Reading a nanobody interface with fructose-1,6-bisphosphatase

The starting design is a nanobody that sits against a flowering plant's cytosolic fructose-1,6-bisphosphatase, using all three CDR loops and some framework. The structures and effects described here are unverified predictions from a structural model.

Target: MMCSVSPNRTCRYCVVFDPLDGSSNIDCGVSIGTIFGIYMVKDKDNVSLDDVLQPGKHMVAAGYCMYGSSCTLVLSTGNGVNGFTLDPSLGEFILTHPDIKIPKRGKLYSVNEGNAKNWDTPTAKFVEKCKFPKDGSSPKSLRYIGSMVADVHRTLLYGGIFLYPADKKSPNGKLRVLYEVFPMSFLMEQAGGQAFTGEQRALDLVPTKIHQRSPVFLGSYDDVEEIIALYAAEEKKA

Starting nanobody: QVQLVETGGGLVQPGGSLRLSCTASGFTSSKSNRTWYRQAPGKQRELVAVIPALSDYANYTDSVRGRFTISRDNTKNMVYLQMNSLKPEDTAVYYCNVFLGDSWGQGTQVTVSS

Modelled complex:
């Protein structure tokens, strides 16, 4: 978390960021990145943690830089989502993906299948439907890079759903609310998708700690709606 | 093609009130950050208020906090700025926009003078 102070000592924005998301993959050449969210400071003379311990829906901007074969910046300032690619010959970011809209439903799902034994019932049922649909539709294809910025970037462009659920060992999930869940959820909503925690809209979550964790299910609106319905059905059985 | 029209400015005495309105067209989404800026003579344009795209939790520059209220009506694509307890320092041309937008209307003049 950082608040930048200019030479005139005015601080108008507070940035919360993950400087190197997916860094465990850096040695093998898998894409990694920086994820960030931006809040306005309420009182420039009294900046505190309260300026960032807010629901994600209060952010004014969010984005990520993905470092791979090229450098891609995906950014929303609250007016849709745009993608930029660094042109090395110009030294500038070029708008290469204007007004990104996620497909309403996709053909991909993204989850760590190696954790399946620890999933709750709605997650397990959702993944089962992805693999063995009963309505005659084609199964969804699994894509899981294991670098959140890369898995989310693919989901934003191609549609589908990214899942990082709670489990028995991590009942609050593993992803960080302020600098992973919120920025990616902001981008999904701005692009016409959804983000859900298993309990609520992700951007409605109210963090109380900077490093707080949450589960997340994000991507195409209709794909996320299906797992929302599965959680609602499970709650009725309790 | 974004078009922005600001109205509601005028001459008012210190302590008075004005309500500014912004009509906007050419936006593709009602889920945009909505903003008011002002520019006093000889000064750079400064941010006054922001209402985020995804909530009604507004933010204000320090000099207007507690006196000004930004609001919106997404069904009419309207944004408002209620200005109370006006001071001579509030004298400026007021502009609406999306956050960091680069298309500007003509603005509306607010003059606070006894």
């Amino acid at each position: 978390m950082m608040c930048s102070v200019s030479p005139n000592r005015t601080c108008r924005y507070c940035v919360v960021f993950d400087p190197l998301d997916g860094s465990s993959n850096i040695d093998c050449g898998v894409s990694i990145g920086t994820i960030f969210g931006i809040y306005m400071v309420k009182d420039k003379d009294n900046v505190s943690l309260d300026d960032v311990l807010q629901p994600g829906k209060h952010m004014v901007a969010a984005g990520y830089c993905m470092y791979g074969s090229s450098c891609t910046l995906v950014l929303s300032t609250g007016n849709g989502v745009n993608g930029f690619t660094l042109d090395p010959s110009l030294g500038e970011f070029i708008l290469t993906h204007p007004d990104i809209k996620i497909p309403k439903r996709g053909k991909l799902y993204s989850v760590n299948e190696g954790n399946a034994k620890n999933w709750d019932t709605p997650t397990a049922k959702f993944v089962e439907k992805c693999k063995f649909p009963k309505d005659g539709s084609s199964p969804k294809s699994l894509r899981y890079i294991g670098s959140m910025v890369a898995d989310v970037h693919r989901t934003l462009l191609y549609g589908g759903i990214f899942l990082y659920p709670a489990d028995k060992k991590s009942p609050n999930g593993k992803l960080r609310v302020l600098y992973e869940v919120f920025p990616m959820s902001f981008l999904m909503e701005q692009a016409g998708g959804q983000a859900f925690t298993g309990e609520q809209r992700a951007l409605d979550l109210v963090p109380t700690k900077i490093h707080q964790r949450s589960p997340v299910f994000l991507g195409s609106y209709d794909d996320v709606e299906e797992i929302i319905a599965l959680y609602a059905a499970e709650e009725k059985k309790a | 093609q974004v078009q922005l029209v600001e109205t509601g400015g005028g001459l008012v005495q210190p302590g008075g009130s004005l309500r500014l309105s912004c009509t906007a067209s050419g936006f593709t989404s009602s889920k945009s950050n909505r903003t008011w800026y002002r520019q006093a003579p000889g000064k750079q344009r400064e941010l006054v208020a922001v209402i985020p795209a995804l909530s009604d939790y507004a933010n204000y520059t320090d000099s207007v906090r507690g006196r000004f209220t930004i609001s919106r009506d997404n069904t009419k694509n309207m944004v408002y700025l209620q200005m109370n307890s006006l001071k001579p320092e509030d004298t400026a041309v007021y502009y609406c926009n999306v956050f960091l937008g680069d298309s500007w209307g003509q603005g509306t003049q607010v003059t606070v003078s006894s």

Numbering runs sequentially along each chain, not by an antibody scheme. CDR1 lies along target Thr77 to Asn79, CDR2 meets target Met40, Lys57 and Phe186, and CDR3 touches target Tyr13 and Val60. Each step mutates the working design, the best nanobody so far.

In CDR1, Asn33 hydrogen-bonds to the target backbone at Val60, Thr77 and Gly78, while CDR2's Pro52 grazes target Lys57 to Met59. Can I order N33A with P52I without worrying about losing binding?

Prediction: No, binding likely drops, and the model cannot place the variant reliably. Alanine gives up side-chain hydrogen bonds and replacing proline may loosen CDR2, but either could be responsible.

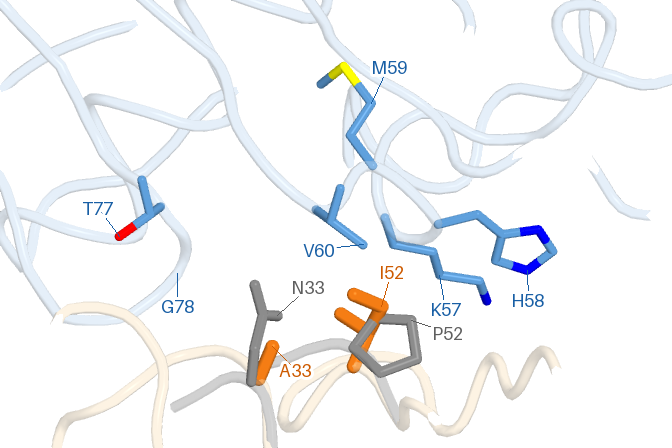
N33A and P52I overlaid on the earlier pose near target Lys57 and Gly78, with old side chains gray, new ones orange and target residues blue. Dashes in these pictures mark polar contacts in a single prediction; only those that persist from model to model count as bonds in the text.

Beside Pro52, Ala53 rests on target Gly78 and Leu54 on target Lys57 and Phe186. Would P52S, A53S and L54E together change binding?

Prediction: Yes, it probably weakens, with no dependable pose. Burying glutamate against phenylalanine could be costly, though no mutation is isolated.

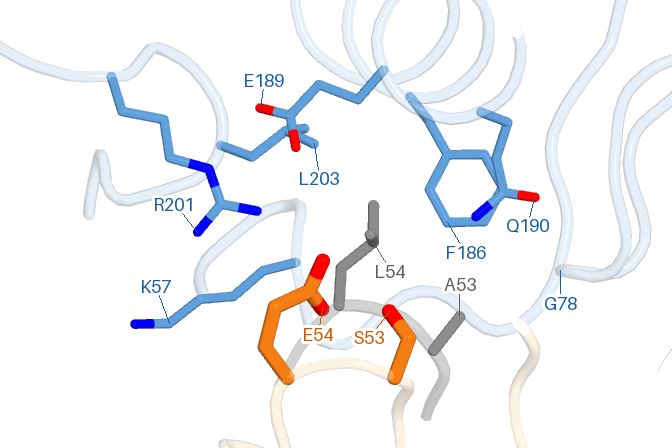
L54E and A53S overlaid on the earlier pose near target Lys57, Gly78 and Phe186.

Assess whether L54W alone, at that same contact with target Lys57 and Phe186, is likely to gain or lose affinity.

Prediction: Likely to lose affinity. The binding mode becomes uncertain, perhaps because tryptophan is too bulky for leucine's space.

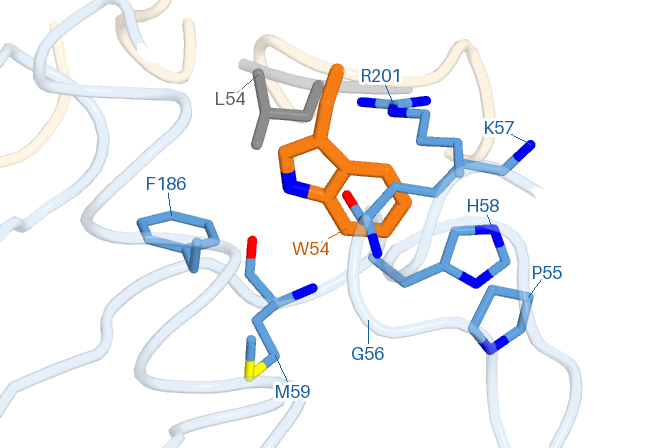
L54W overlaid on the earlier pose near target Lys57 and Phe186.

CDR2's Ser55 lies against target Lys57, and CDR3's Val98 brushes target Asn79. Can I safely order S55Q with V98Q?

Prediction: No, binding is expected to fall, and no clear placement emerges. Either glutamine may be too long for its site.

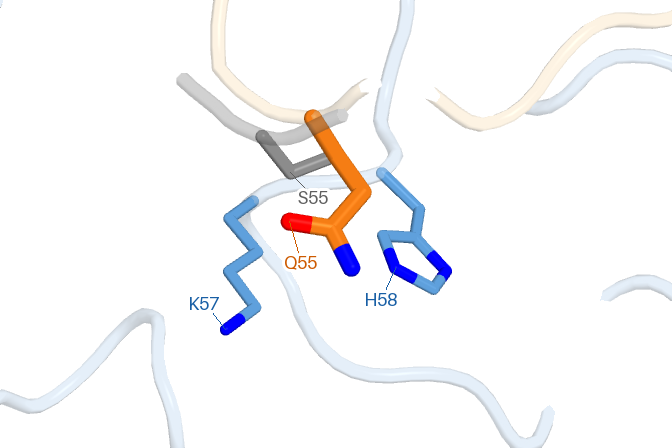
S55Q beside target Lys57 and His58.

In CDR1, Phe27 and Ser29 make no lasting target contact, while Asn33 holds the target backbone around Gly78. Would F27L, S29I and N33T alter binding?

Prediction: Yes, it likely strengthens, and this becomes the working design. Thr33 keeps the packing and backbone hydrogen bond with target Gly78 but loses the bonds to Val60 and Thr77. Leu27 grazes target Asn79, Ile29 has no steady partner, and nanobody Phe99 gains target Thr77. The loop may sit better, though these contacts hardly explain the gain.

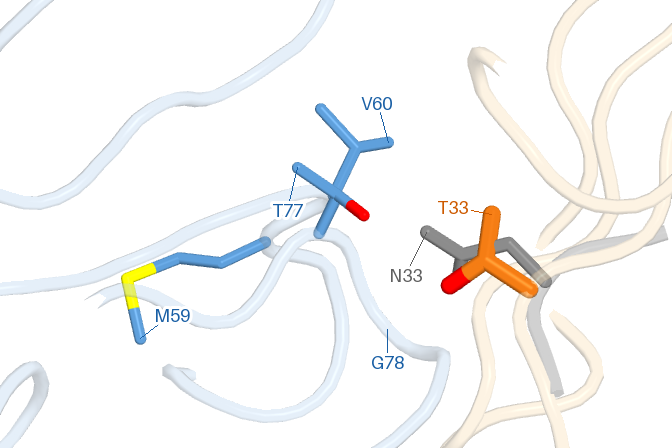
N33T near target Val60, Thr77 and Gly78.

CDR2's Val50 touches target Met40. Leu54 now contacts target Lys57, Phe186 and Glu189, and its backbone bonds to Arg201. Is V50Y with L54W likely to gain or lose affinity?

Prediction: Likely to lose a great deal, with no trustworthy pose. Tryptophan was already unfavorable alone, and tyrosine may add crowding.

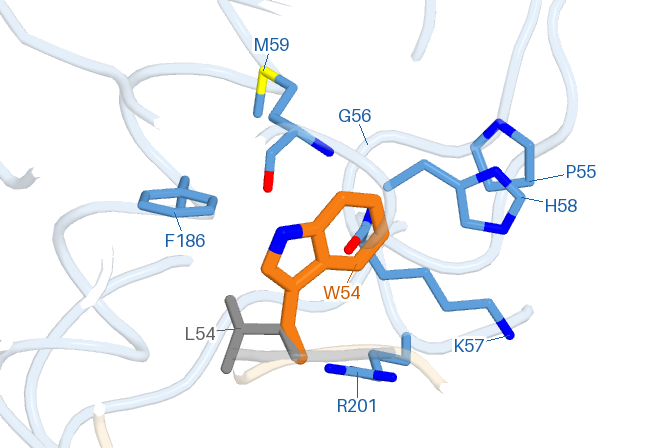
L54W overlaid on the earlier pose near target Lys57, Phe186 and Arg201.

Nanobody Ala53 still rests on target Gly78. Can I order A53G without risking binding?

Prediction: No, binding likely declines, and the model settles on no firm arrangement. Glycine removes the contacting methyl group and may make CDR2 too flexible.

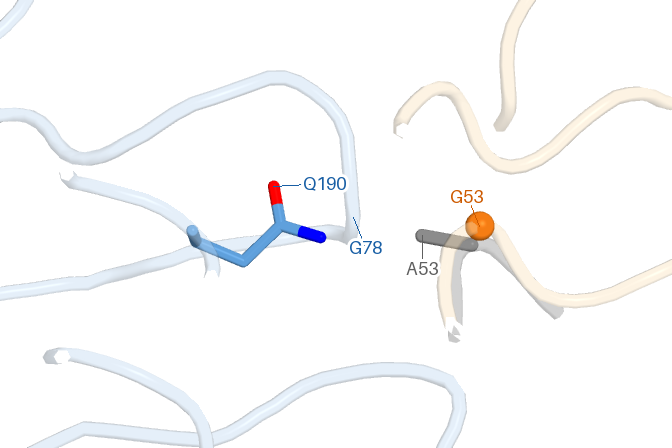
A53G near target Gly78 and Gln190.

CDR1's Ser32 now only skims target Gly78 and Asn79, and Ala53 leans on Gly78. Would S32P with A53S bind any differently?

Prediction: Yes, probably more strongly, and both are kept. Ser53 retains Gly78 and adds a hydrogen bond to target Gln190. Pro32 and Ile29 pack against target Asn79, while nanobody Thr28 bonds to its side chain and backbone. Proline may steady CDR1 as the serine hydroxyl finds a partner, but the credit cannot be divided.

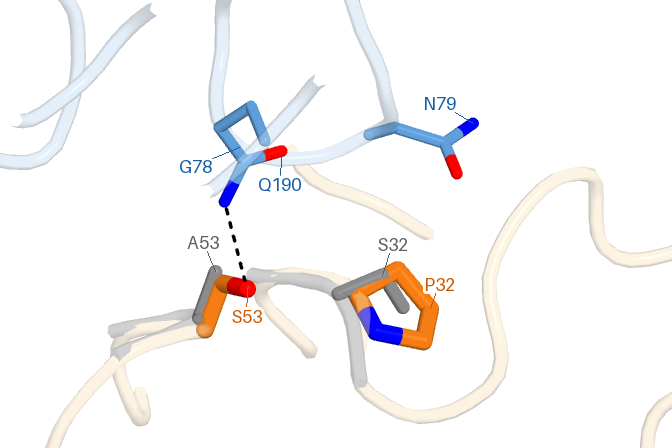
A53S and S32P near target Gly78, Asn79 and Gln190.

CDR2's Asn59 lies against target Met40. Assess whether N59M is likely to gain or lose affinity.

Prediction: Likely to gain, and the mutation carries forward. Met59 touches the same residue, while nanobody Val50 loses target Met40 and Tyr57 loses target Lys42. No contact is added, but a flexible, nonpolar side chain plausibly suits a methionine better than an amide does.

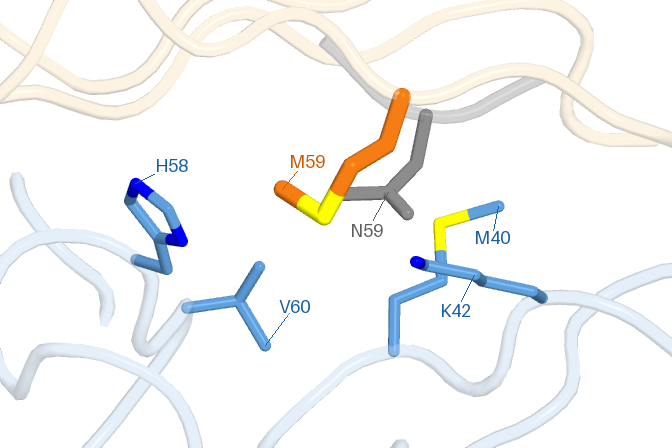
N59M near target Met40, Lys42 and Val60.

Leu54 keeps its place against target Phe186, and CDR2's Tyr57 rests on target His58. Can I order L54F with Y57A and expect to keep binding?

Prediction: No, binding likely drops sharply, leaving the pose unresolved. Phenylalanine may crowd the site, while alanine removes the ring that met His58.

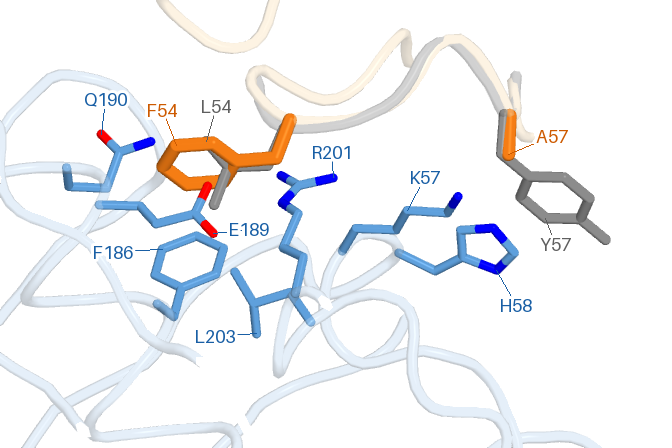
L54F and Y57A overlaid on the earlier pose near target His58 and Phe186.

In CDR1, Thr28 and Pro32 engage target Asn79, and Thr33 meets target Gly78. Would T28M, P32G and T33Y change binding?

Prediction: Yes, it is expected to be far weaker, with no convincing placement. Losing a hydroxyl, relaxing the loop and pushing a large ring toward the target backbone could each contribute.

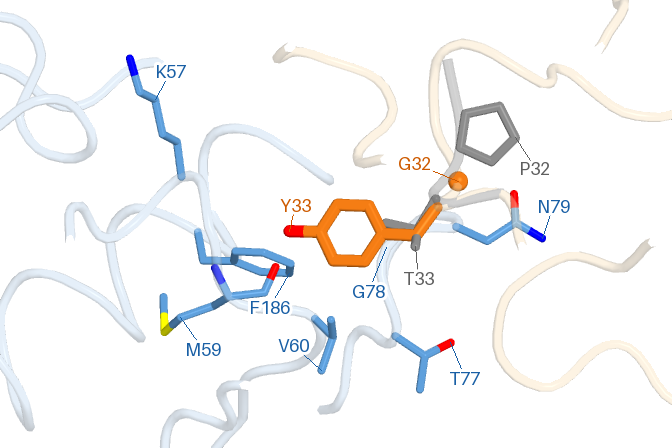
T33Y and P32G overlaid on the earlier pose near target Gly78 and Asn79.

Nanobody Ser53 touches target Gly78 and bonds to Gln190, while Ser55 now bonds to the target's Lys57 backbone. Is S53T with S55E likely to gain or lose affinity?

Prediction: Likely to lose heavily, and the orientation becomes doubtful. Threonine's extra methyl may not fit, and glutamate, despite the nearby lysine, cannot donate serine's hydrogen bond.

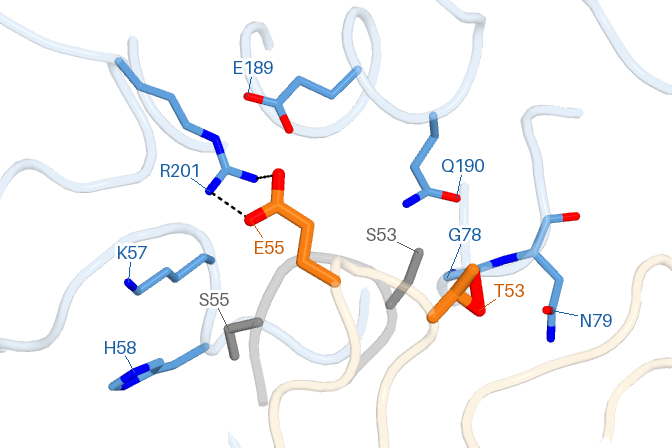
S53T and S55E near target Lys57, Gly78 and Gln190.

Nanobody Ile29 contacts target Asn79, Ser53 bonds to target Gln190, and Met59 meets target Met40. Can I safely order I29S, S53A and M59N, restoring three starting residues?

Prediction: No, binding likely falls steeply. All three still touch the target, Ser29 adds a backbone bond to Asn79, and Pro52 gains target His58. However, the hydrogen bonds from position 53 to Gln190 and from Ser55 to Lys57 disappear. Those losses and the reduced nonpolar surface probably outweigh the additions.

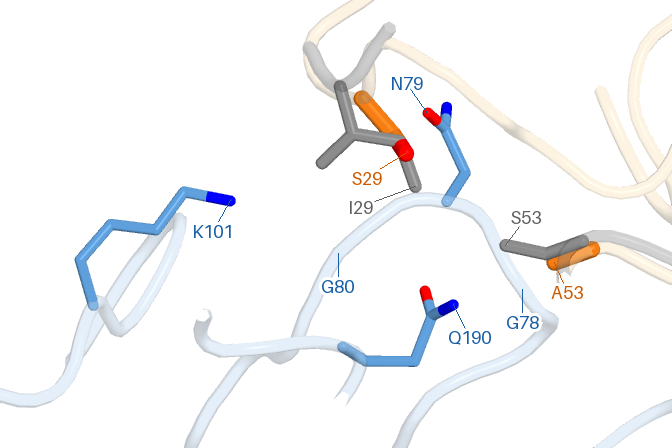
I29S and S53A near target Asn79 and Gln190.

Nanobody Ser55 both packs against target Lys57 and bonds to its backbone. Would S55N alone make a difference?

Prediction: Yes, binding is probably much weaker, with no reliable pose. Asparagine can donate hydrogen bonds too, so size or geometry is the likely problem, consistent with the glutamine and glutamate variants.

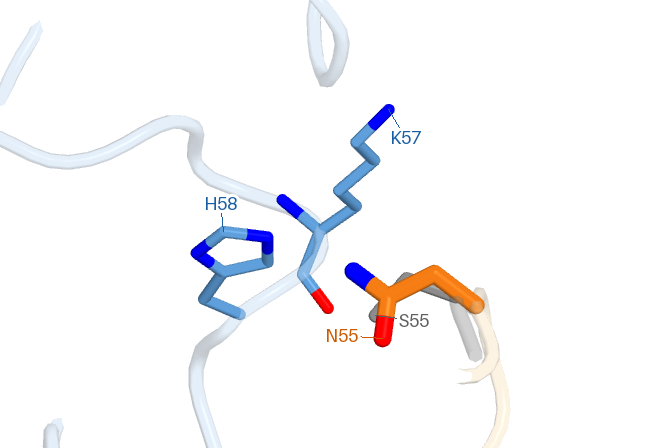
S55N beside target Lys57 and His58.

CDR1's Ile29 and Pro32 both rest on target Asn79. Assess whether I29H with P32T is likely to gain or lose affinity.

Prediction: Likely to lose affinity. Both still touch Asn79, His29 reaches target Gly80 and bonds to Asp99 and Lys101, and Val50 regains target Met40. Yet Thr28 loses its bonds to Asn79, and Ser55 its bond to Lys57. The new polar contacts apparently do not repay those losses.

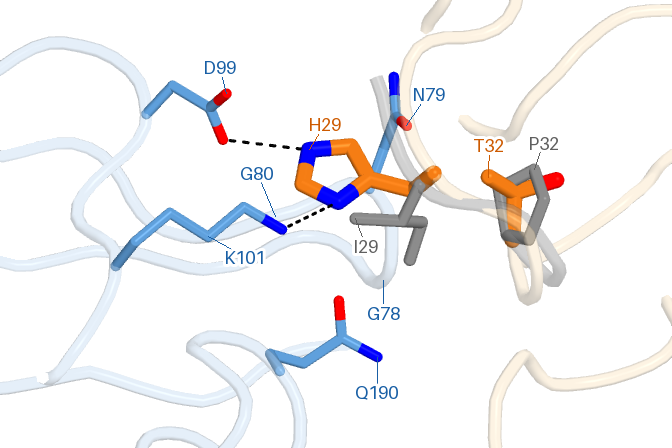
I29H and P32T near target Asn79, Asp99 and Lys101.

The best design overall carries F27L, S29I, S32P, N33T, A53S and N59M. It is predicted to bind far better than the start, with moderate confidence in its interface.

Final nanobody: QVQLVETGGGLVQPGGSLRLSCTASGLTISKPTRTWYRQAPGKQRELVAVIPSLSDYAMYTDSVRGRFTISRDNTKNMVYLQMNSLKPEDTAVYYCNVFLGDSWGQGTQVTVSS

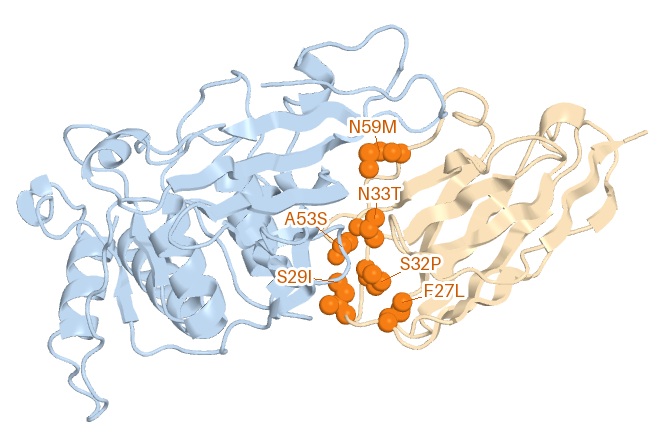
The final complex, with the target pale blue, the nanobody pale orange and the side chains that differ from the start as orange spheres.

The predictions favor a compact CDR1 around target Gly78 and Asn79, with hydrogen-bonding Thr28, nonpolar Ile29, rigid Pro32 and small Thr33, although these were never tested singly. In CDR2, they favor small hydroxyls at 53 and 55 for target Gln190 and the Lys57 backbone, leucine at 54 against target Phe186, and methionine at 59 against target Met40. Aromatic Tyr57 and Phe99 complete the modelled interface at target His58 and Tyr13, respectively.

They argue against glycine at 53, aromatic or acidic residues at 54, anything larger than serine at 55, and trading the hydrogen bonds to Asn79 and Lys57 for new ones nearby.